User: The target is a DUF503 domain-containing protein from Poribacteria bacterium.

Target sequence: MVVGICTLYLVLPSGSSLKEKRQVVNSIRDRIKSRYNVSIAEVDNHNSIRQITIGIACVSNSLGHARKIMSNIIEFVGQNYIYETFDYEVEII

Starting nanobody, numbered sequentially along the chain: QVQLQESGGGLVQAGGSLRLSCAVSGIIFSTYQLYWYRQAPGKQRELVAIIFSDGKIIYADSAKGRFTISRDNTKNTVYLQMDNLKPEDTAVYYCNASRKHTPYWGQGTQVTVSS

Predicted structure:
Amino acid sequence: MVVGICTLYLVLPSGSSLKEKRQVVNSIRDRIKSRYNVSIAEVDNHNSIRQITIGIACVSNSLGHARKIMSNIIEFVGQNYIYETFDYEVEII
Amino acid sequence: QVQLQESGGGLVQAGGSLRLSCAVSGIIFSTYQLYWYRQAPGKQRELVAIIFSDGKIIYADSAKGRFTISRDNTKNTVYLQMDNLKPEDTAVYYCNASRKHTPYWGQGTQVTVSS
């Protein structure tokens, strides 16, 4: 049994509002949950207007499967959202 | 002290090519994500490409097929090869190095594409 862990870091463009940030966080969470069998939540920076930190976890029997899920999520977010910066960390336990 | 220095901009005719470079100091370069952005007059800054520390690359739609991002971790330098340039590619191009939420920006290099 392996556990895949992915942390996403986004900075929204300057001039964003807290309402716009919440819309982005909700969109990421809802669209990822609908596509992948993962647990997902905003895990830090809740009061920041521009900074988003999202945690994602999955259980798998395969390192390759867990890594592929996280790679697909990273590509999906990277291609489908407007941001100033986008970063991630992946760990398979 | 973190420093980012872009170079390689200039004036080029449509259909031509340019290669931008950004030399970075003051960070552990291999652990940072590297970006190219551009900003045309009167427009918002837009992403062009990202190359991550693990080698993953993301291109904006406007860059796909014409632009290539690369990095050389031995020279602490990120590159943007721009081919088949068009007048709409005219902008100030900025490099960025960031990790998590902390970005460092260069000062920009002007690219002008004449018809």

Reply: All structures and binding effects here are model predictions, not experimental findings.

User: Tell me whether the candidate with binder mutations D54A and R99S gains or loses predicted affinity.

Reply: It loses a great deal, and no reliable binding pose emerges. In the parent sequence, D54 in CDR2 hydrogen-bonds to target Y88 and rests against it, while R99 in CDR3 only grazes target D87. Alanine cannot make that hydrogen bond, a plausible cause, though either mutation could contribute.

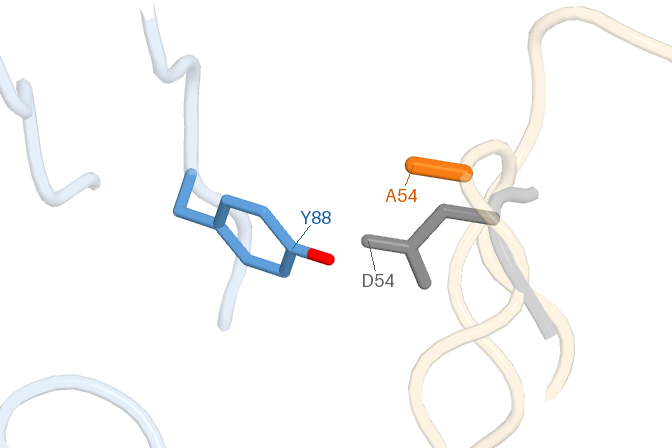
D54A beside target Y88, with the old side chain gray, the new one orange and target residues blue. Dashes in these pictures mark polar contacts in a single prediction; the text follows the consensus of the predictions, so the two can differ.

User: Would K56E strengthen the binder's modelled grip?

Reply: No, the predicted grip is far weaker, with no convincing placement. K56 in CDR2 forms a salt bridge with target E75, hydrogen-bonds to S71 and lies against I74, E75 and Y88. Glutamate reverses the charge, probably turning attraction to E75 into repulsion.

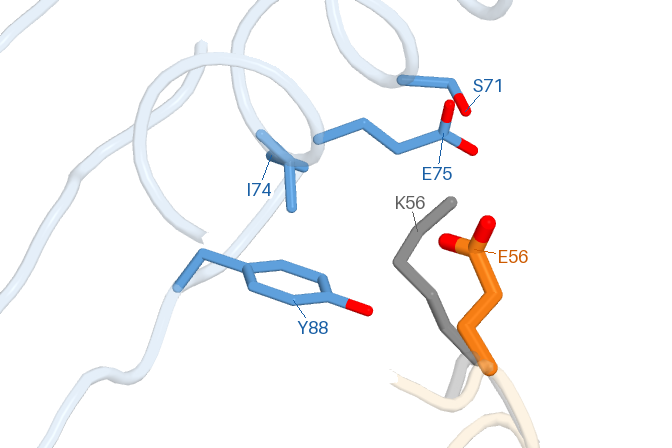
K56E overlaid on the parent's pose, near target S71, I74, E75 and Y88.

User: Is the F52V candidate predicted to bind worse than the parent sequence?

Reply: Yes, far worse, and its pose is uncertain. The ring of F52 in CDR2 nestles against target F86 and Y88. Valine is hydrophobic too, but likely too short to cover that aromatic patch.

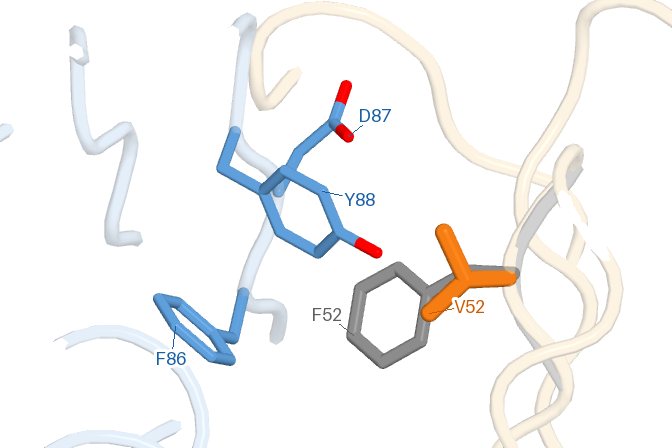
F52V overlaid on the parent's pose, near target F86, D87 and Y88.

User: Does S98K cost anything in computed binding?

Reply: Yes, the predicted loss is large, and the binder finds no dependable position. S98 in CDR3 sits against target T85. A long, charged lysine may not fit where a small serine does.

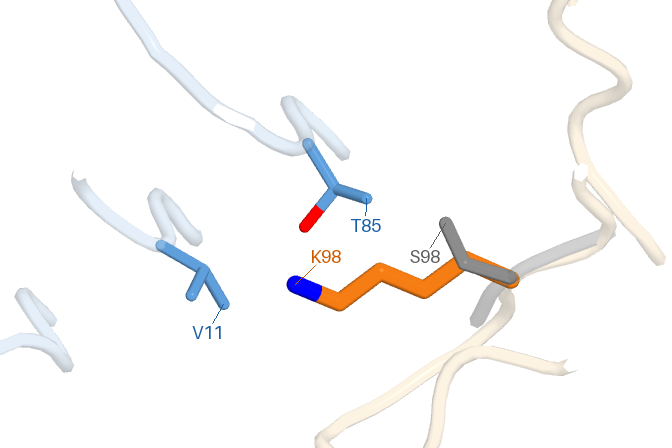
S98K overlaid on the parent's pose, near target V11 and T85.

User: Does a candidate carrying H101K and P103S gain or lose predicted affinity?

Reply: It loses affinity in the model. H101 in CDR3 lies against target Y9, V11 and Q51, and hydrogen-bonds to T53 and the I52 backbone; lysine merely brushes Q51. Nearby, P103 skims target E84 and T85, while serine skims only T85. Binder W105 also loses contact with target E84. Vacating the pocket around residue 101 seems the likelier cause, but removing proline could also loosen the loop.

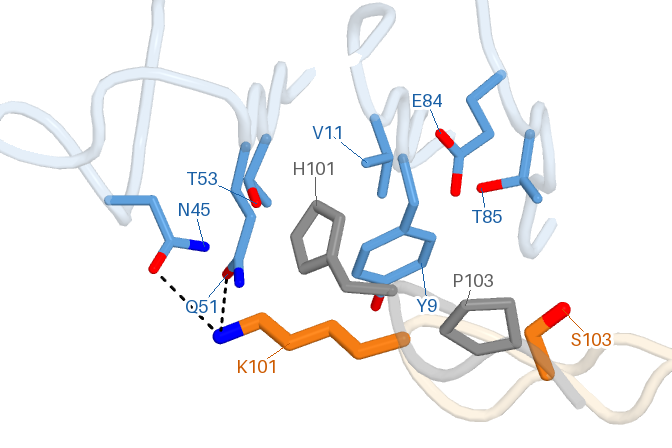
H101K and P103S with target Y9, V11, N45, Q51, T53, E84 and T85.

User: Would F52D with R99K tighten the predicted grip?

Reply: No, modelled binding is much weaker, with no trustworthy pose. R99K keeps a positive charge at a marginal contact with target D87, whereas F52D puts a carboxylate where a ring meets target F86 and Y88. I suspect the aspartate, although this pair cannot separate them.

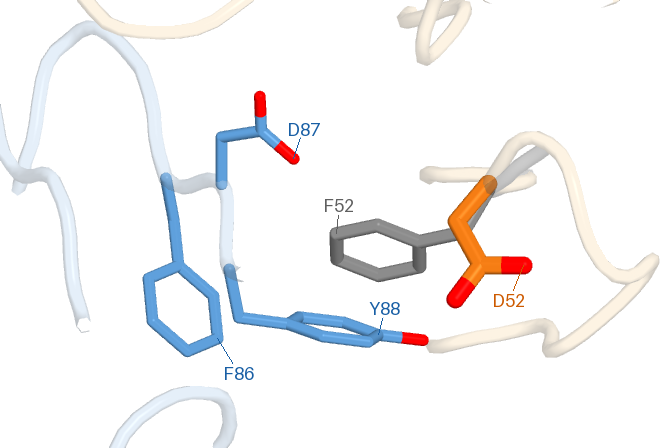
F52D overlaid on the parent's pose, near target F86, D87 and Y88.

User: Is the candidate with Y35M and K100F a worse binder in the predictions?

Reply: Yes, far worse, and it has no well-defined placement. Y35 in CDR1 leans on target T85 and hydrogen-bonds to the F86 backbone. K100 in CDR3 lies along target Y9, forms a salt bridge with E89 and bonds through its own backbone to D87. Methionine lacks the hydroxyl and phenylalanine lacks the charge, so either could be responsible.

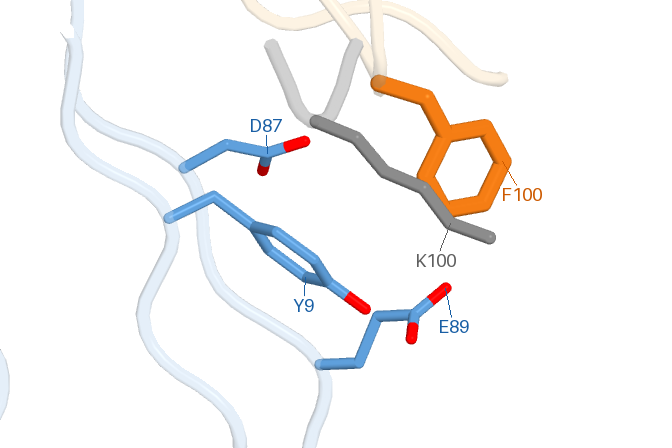
K100F overlaid on the parent's pose, near target Y9, D87 and E89.

User: Do F52L and S98D together cost any modelled binding?

Reply: Yes, the computed cost is heavy, and the pose is unresolved. Leucine removes the flat ring facing target F86 and Y88, while aspartate brings charge into the contact with target T85. Both positions appear sensitive from their single mutations, so neither takes the blame alone.

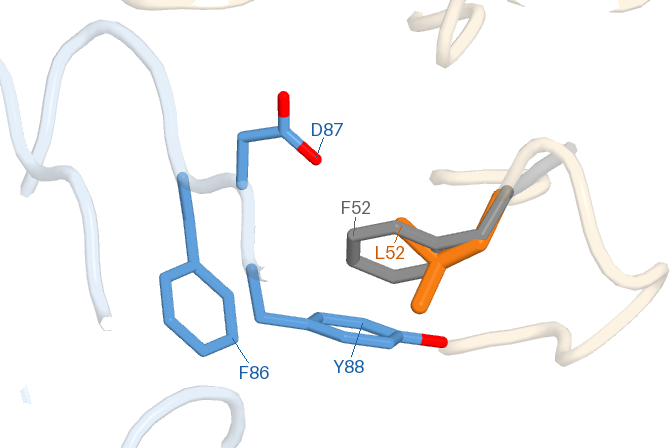
F52L overlaid on the parent's pose, near target F86, D87 and Y88.

User: Tell me whether D54A with Y59H raises or lowers predicted affinity.

Reply: It lowers it. A54 loses the hydrogen bond to target Y88 and hardly reaches that residue. H59 in CDR2 retains the bond to target Q79, which comes from the binder's backbone. Binder K56 also slips off target Y88, and framework Y37 loses its snug contact with target E84. The contacts point toward D54A, without isolating it.

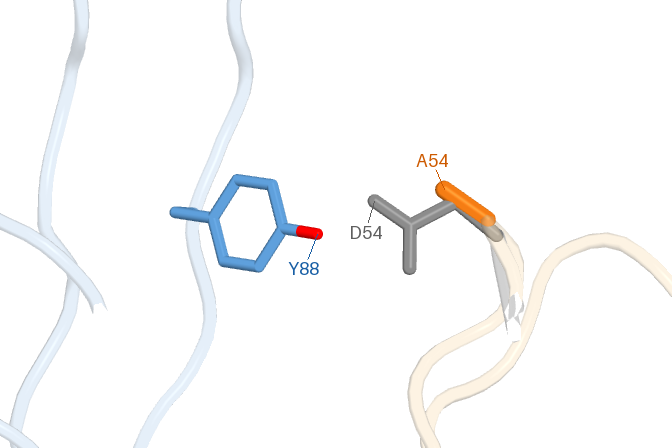
D54A beside target Y88.

User: Would H101F strengthen the computed grip?

Reply: Yes, it is predicted to strengthen binding, and this candidate becomes the parent sequence. Phenylalanine keeps histidine's contacts with target Y9, V11 and Q51 but gives up the hydrogen bonds to I52 and T53. Binder Y37 also fits less closely against target E84. The gain despite those losses suggests that this pocket values a hydrophobic ring over polar bonding.

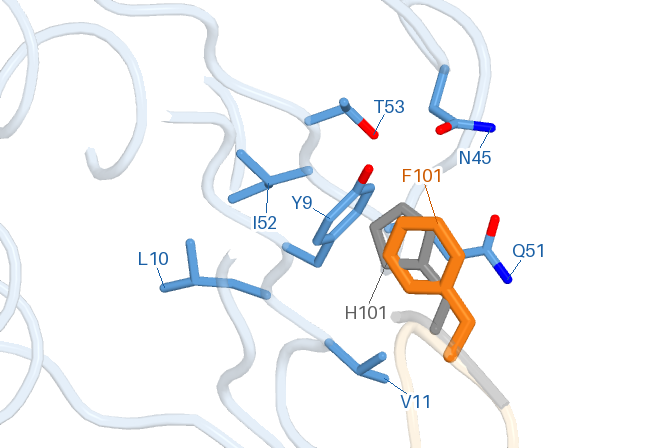
H101F among target Y9, L10, V11, N45, Q51, I52 and T53.

User: Is a candidate with Q33H and F101M expected to bind worse than this parent sequence?

Reply: Yes, the prediction is worse. Like glutamine, H33 in CDR1 touches and hydrogen-bonds to target D87, and M101 still meets target Y9, V11 and Q51. The contacts therefore don't explain the drop. Flexible methionine may fill the pocket less well than a ring, but H33 could matter too.

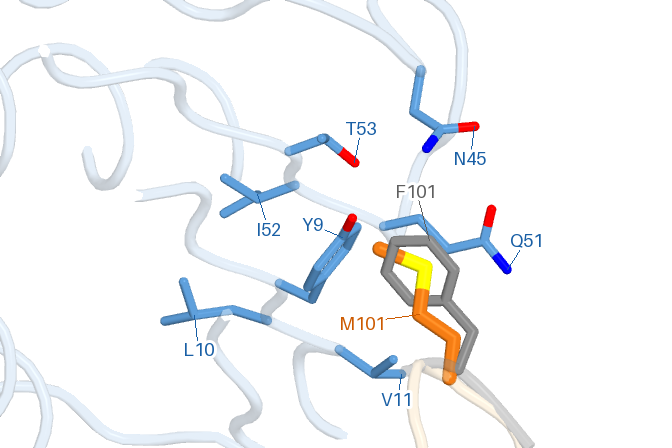
F101M among target Y9, L10, V11, N45, Q51, I52 and T53.

User: Do F52H and I58R cost anything in predicted binding?

Reply: No, modelled binding holds about level, and the parent sequence stays. H52 keeps a ring against target F86 and Y88. In CDR2, R58 retains isoleucine's contact with target F86, leaves G78 and adds a salt bridge to E75. Binder F101 reaches target I52, but binder L47, K56 and Y59 lose their links to target Y83, I74 and Q79, respectively. The gains and losses may cancel.

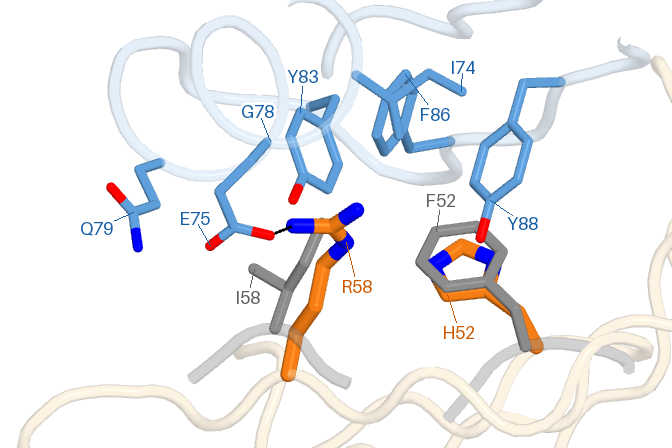
I58R and F52H with target I74, E75, G78, Q79, Y83, F86 and Y88.

User: Does the Q33K candidate gain or lose computed affinity?

Reply: It loses predicted affinity. Lysine stays against target D87 and replaces the hydrogen bond with a salt bridge, while binder K56 settles closer to target S71. Those contacts look favorable and don't account for the loss. Perhaps partly burying a charged group costs more than the pairing returns.

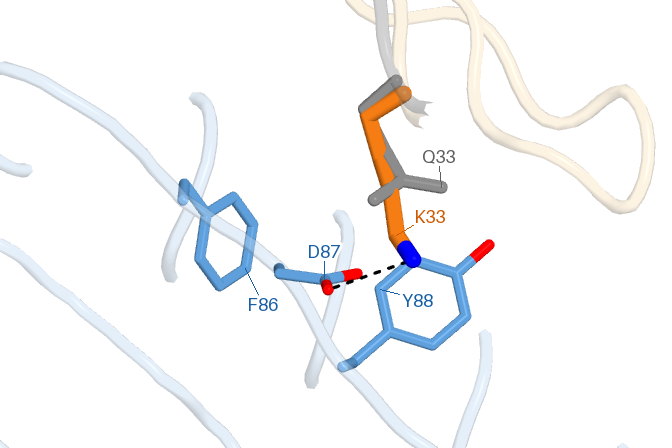
Q33K near target F86, D87 and Y88.

User: Would Q33V with R99K strengthen the modelled grip?

Reply: Yes, predicted binding improves, and both mutations enter the parent sequence. V33 touches target D87 without glutamine's hydrogen bond, and K99 grazes D87 just as arginine does. Binder K56 gains close contact with target S71, and binder F101 with target I52. A compact residue at 33 may let the surfaces settle together, though the credit belongs to the pair.

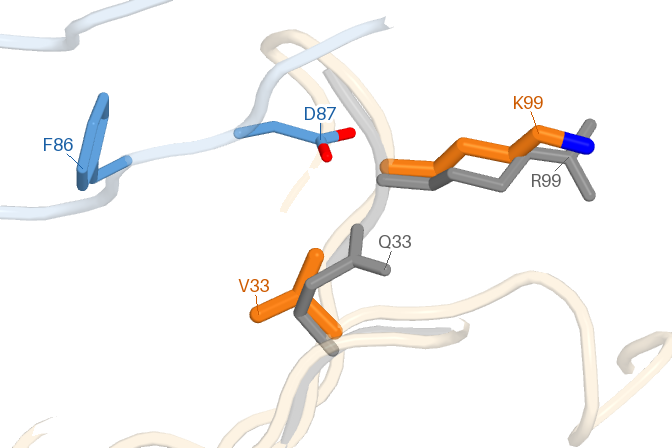
Q33V and R99K near target F86 and D87.

User: Is the D54N candidate worse than the updated parent sequence in the model?

Reply: Yes, it is predicted to bind worse. Asparagine keeps the hydrogen bond to target Y88 but no longer sits snugly against it, and binder K56 loses its close fit to target S71. Aspartate's charge may strengthen that bond or help position the neighboring lysine.

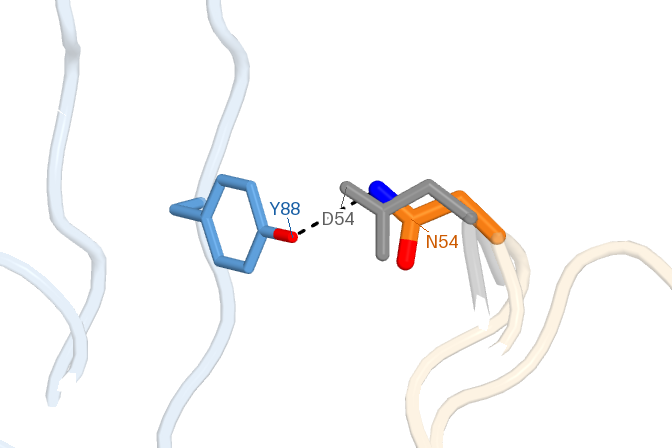
D54N beside target Y88.

User: Does V33K carry a cost in predicted binding?

Reply: Yes, a large one. Valine contacts only target D87, whereas lysine forms a salt bridge with it and also reaches target F86. Again the added contacts don't explain the result. Lysine fares worse than both glutamine and valine, suggesting that a long, charged side chain suits this site poorly.

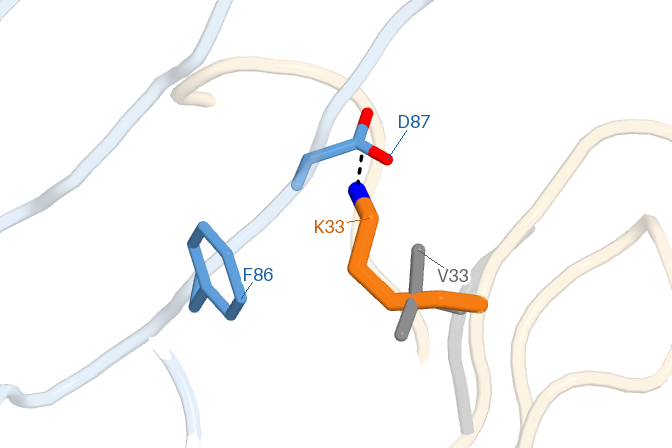
V33K near target F86 and D87.

User: Tell me whether F52I with K56R gains or loses modelled affinity.

Reply: It loses affinity in the prediction. Binder I52 touches target Y88 but loses F86. R56 preserves the salt bridge to target E75 and the hydrogen bond to S71, though it sits less closely against S71, and adds a hydrogen bond to Y88. Binder Y59 loses its bond to target Q79. The missing ring is the likelier problem, consistent with the other nonaromatic residues at 52.

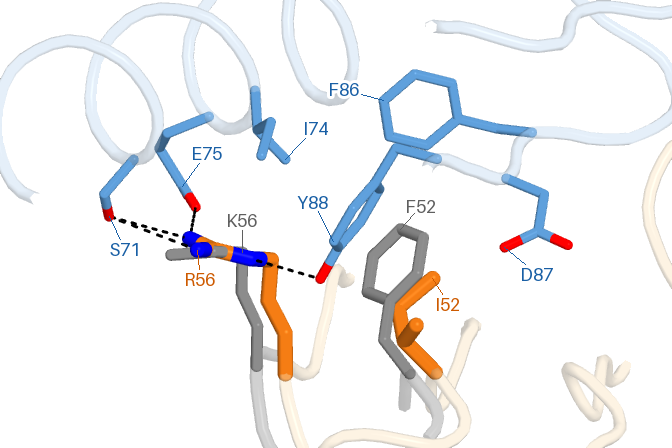
K56R and F52I with target S71, I74, E75, F86, D87 and Y88.

User: Would F52W with K56R strengthen the predicted grip?

Reply: Yes, computed binding is stronger, and both mutations are kept. Tryptophan covers target F86 and Y88 as phenylalanine does, and its ring NH can supply the new hydrogen bond to the F86 backbone. R56 keeps lysine's contacts and adds the bond to target Y88. Binder I58 shifts from target F86 to E75, and binder Y59 lets go of target Q79. Since the isoleucine candidate also carries R56, tryptophan accounts for the difference between them; arginine's own contribution remains unknown.

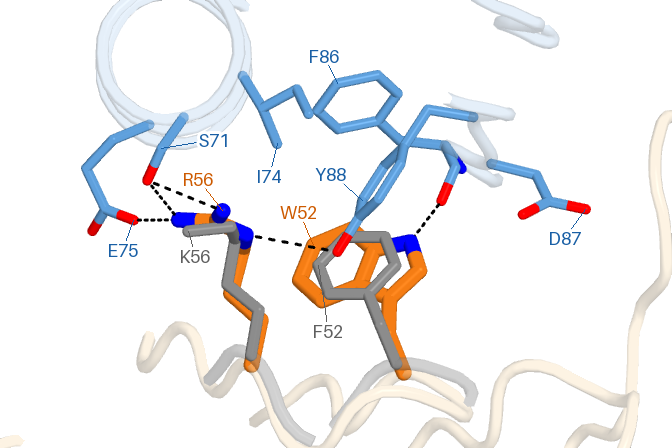
K56R and F52W with target S71, I74, E75, F86, D87 and Y88.

User: Which design comes out best overall?

Reply: The one combining Q33V, F52W, K56R, R99K and H101F. It is predicted to bind far better than the start, with a confidently modelled interface.

Its sequence: QVQLQESGGGLVQAGGSLRLSCAVSGIIFSTYVLYWYRQAPGKQRELVAIIWSDGRIIYADSAKGRFTISRDNTKNTVYLQMDNLKPEDTAVYYCNASKKFTPYWGQGTQVTVSS

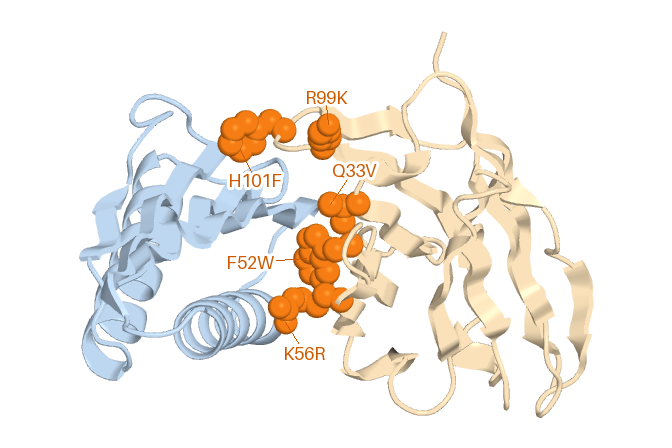
The final complex, with the target pale blue, the binder pale orange and side chains that differ from the start as orange spheres.

User: What does this target want from a binder?

Reply: The predictions favor aromatic rings at two binder positions: 52, where tryptophan covers target F86 and Y88, and 101, where phenylalanine meets target Y9, V11, Q51 and I52. They also favor a positive residue at 56 facing target E75, aspartate at 54 bonding to target Y88, and a small serine at 98 against target T85. Compact valine at 33 looks suitable, though it appears only alongside K99.

Binder Y35 and K100 seem worth keeping for their bonds to the target strand from F86 to E89, although they are only changed together. Binder L47 and I50 against target Y83, and Y37 and W105 beside target E84, provide support that no mutation tests directly.

The predictions argue against nonaromatic residues at 52, a negative charge at 56, replacing D54, and lysine at 33 or 98, and probably at 101. An extra salt bridge does not guarantee better predicted binding here, and a hydrogen bond can be worth giving up for a well-placed hydrophobic ring.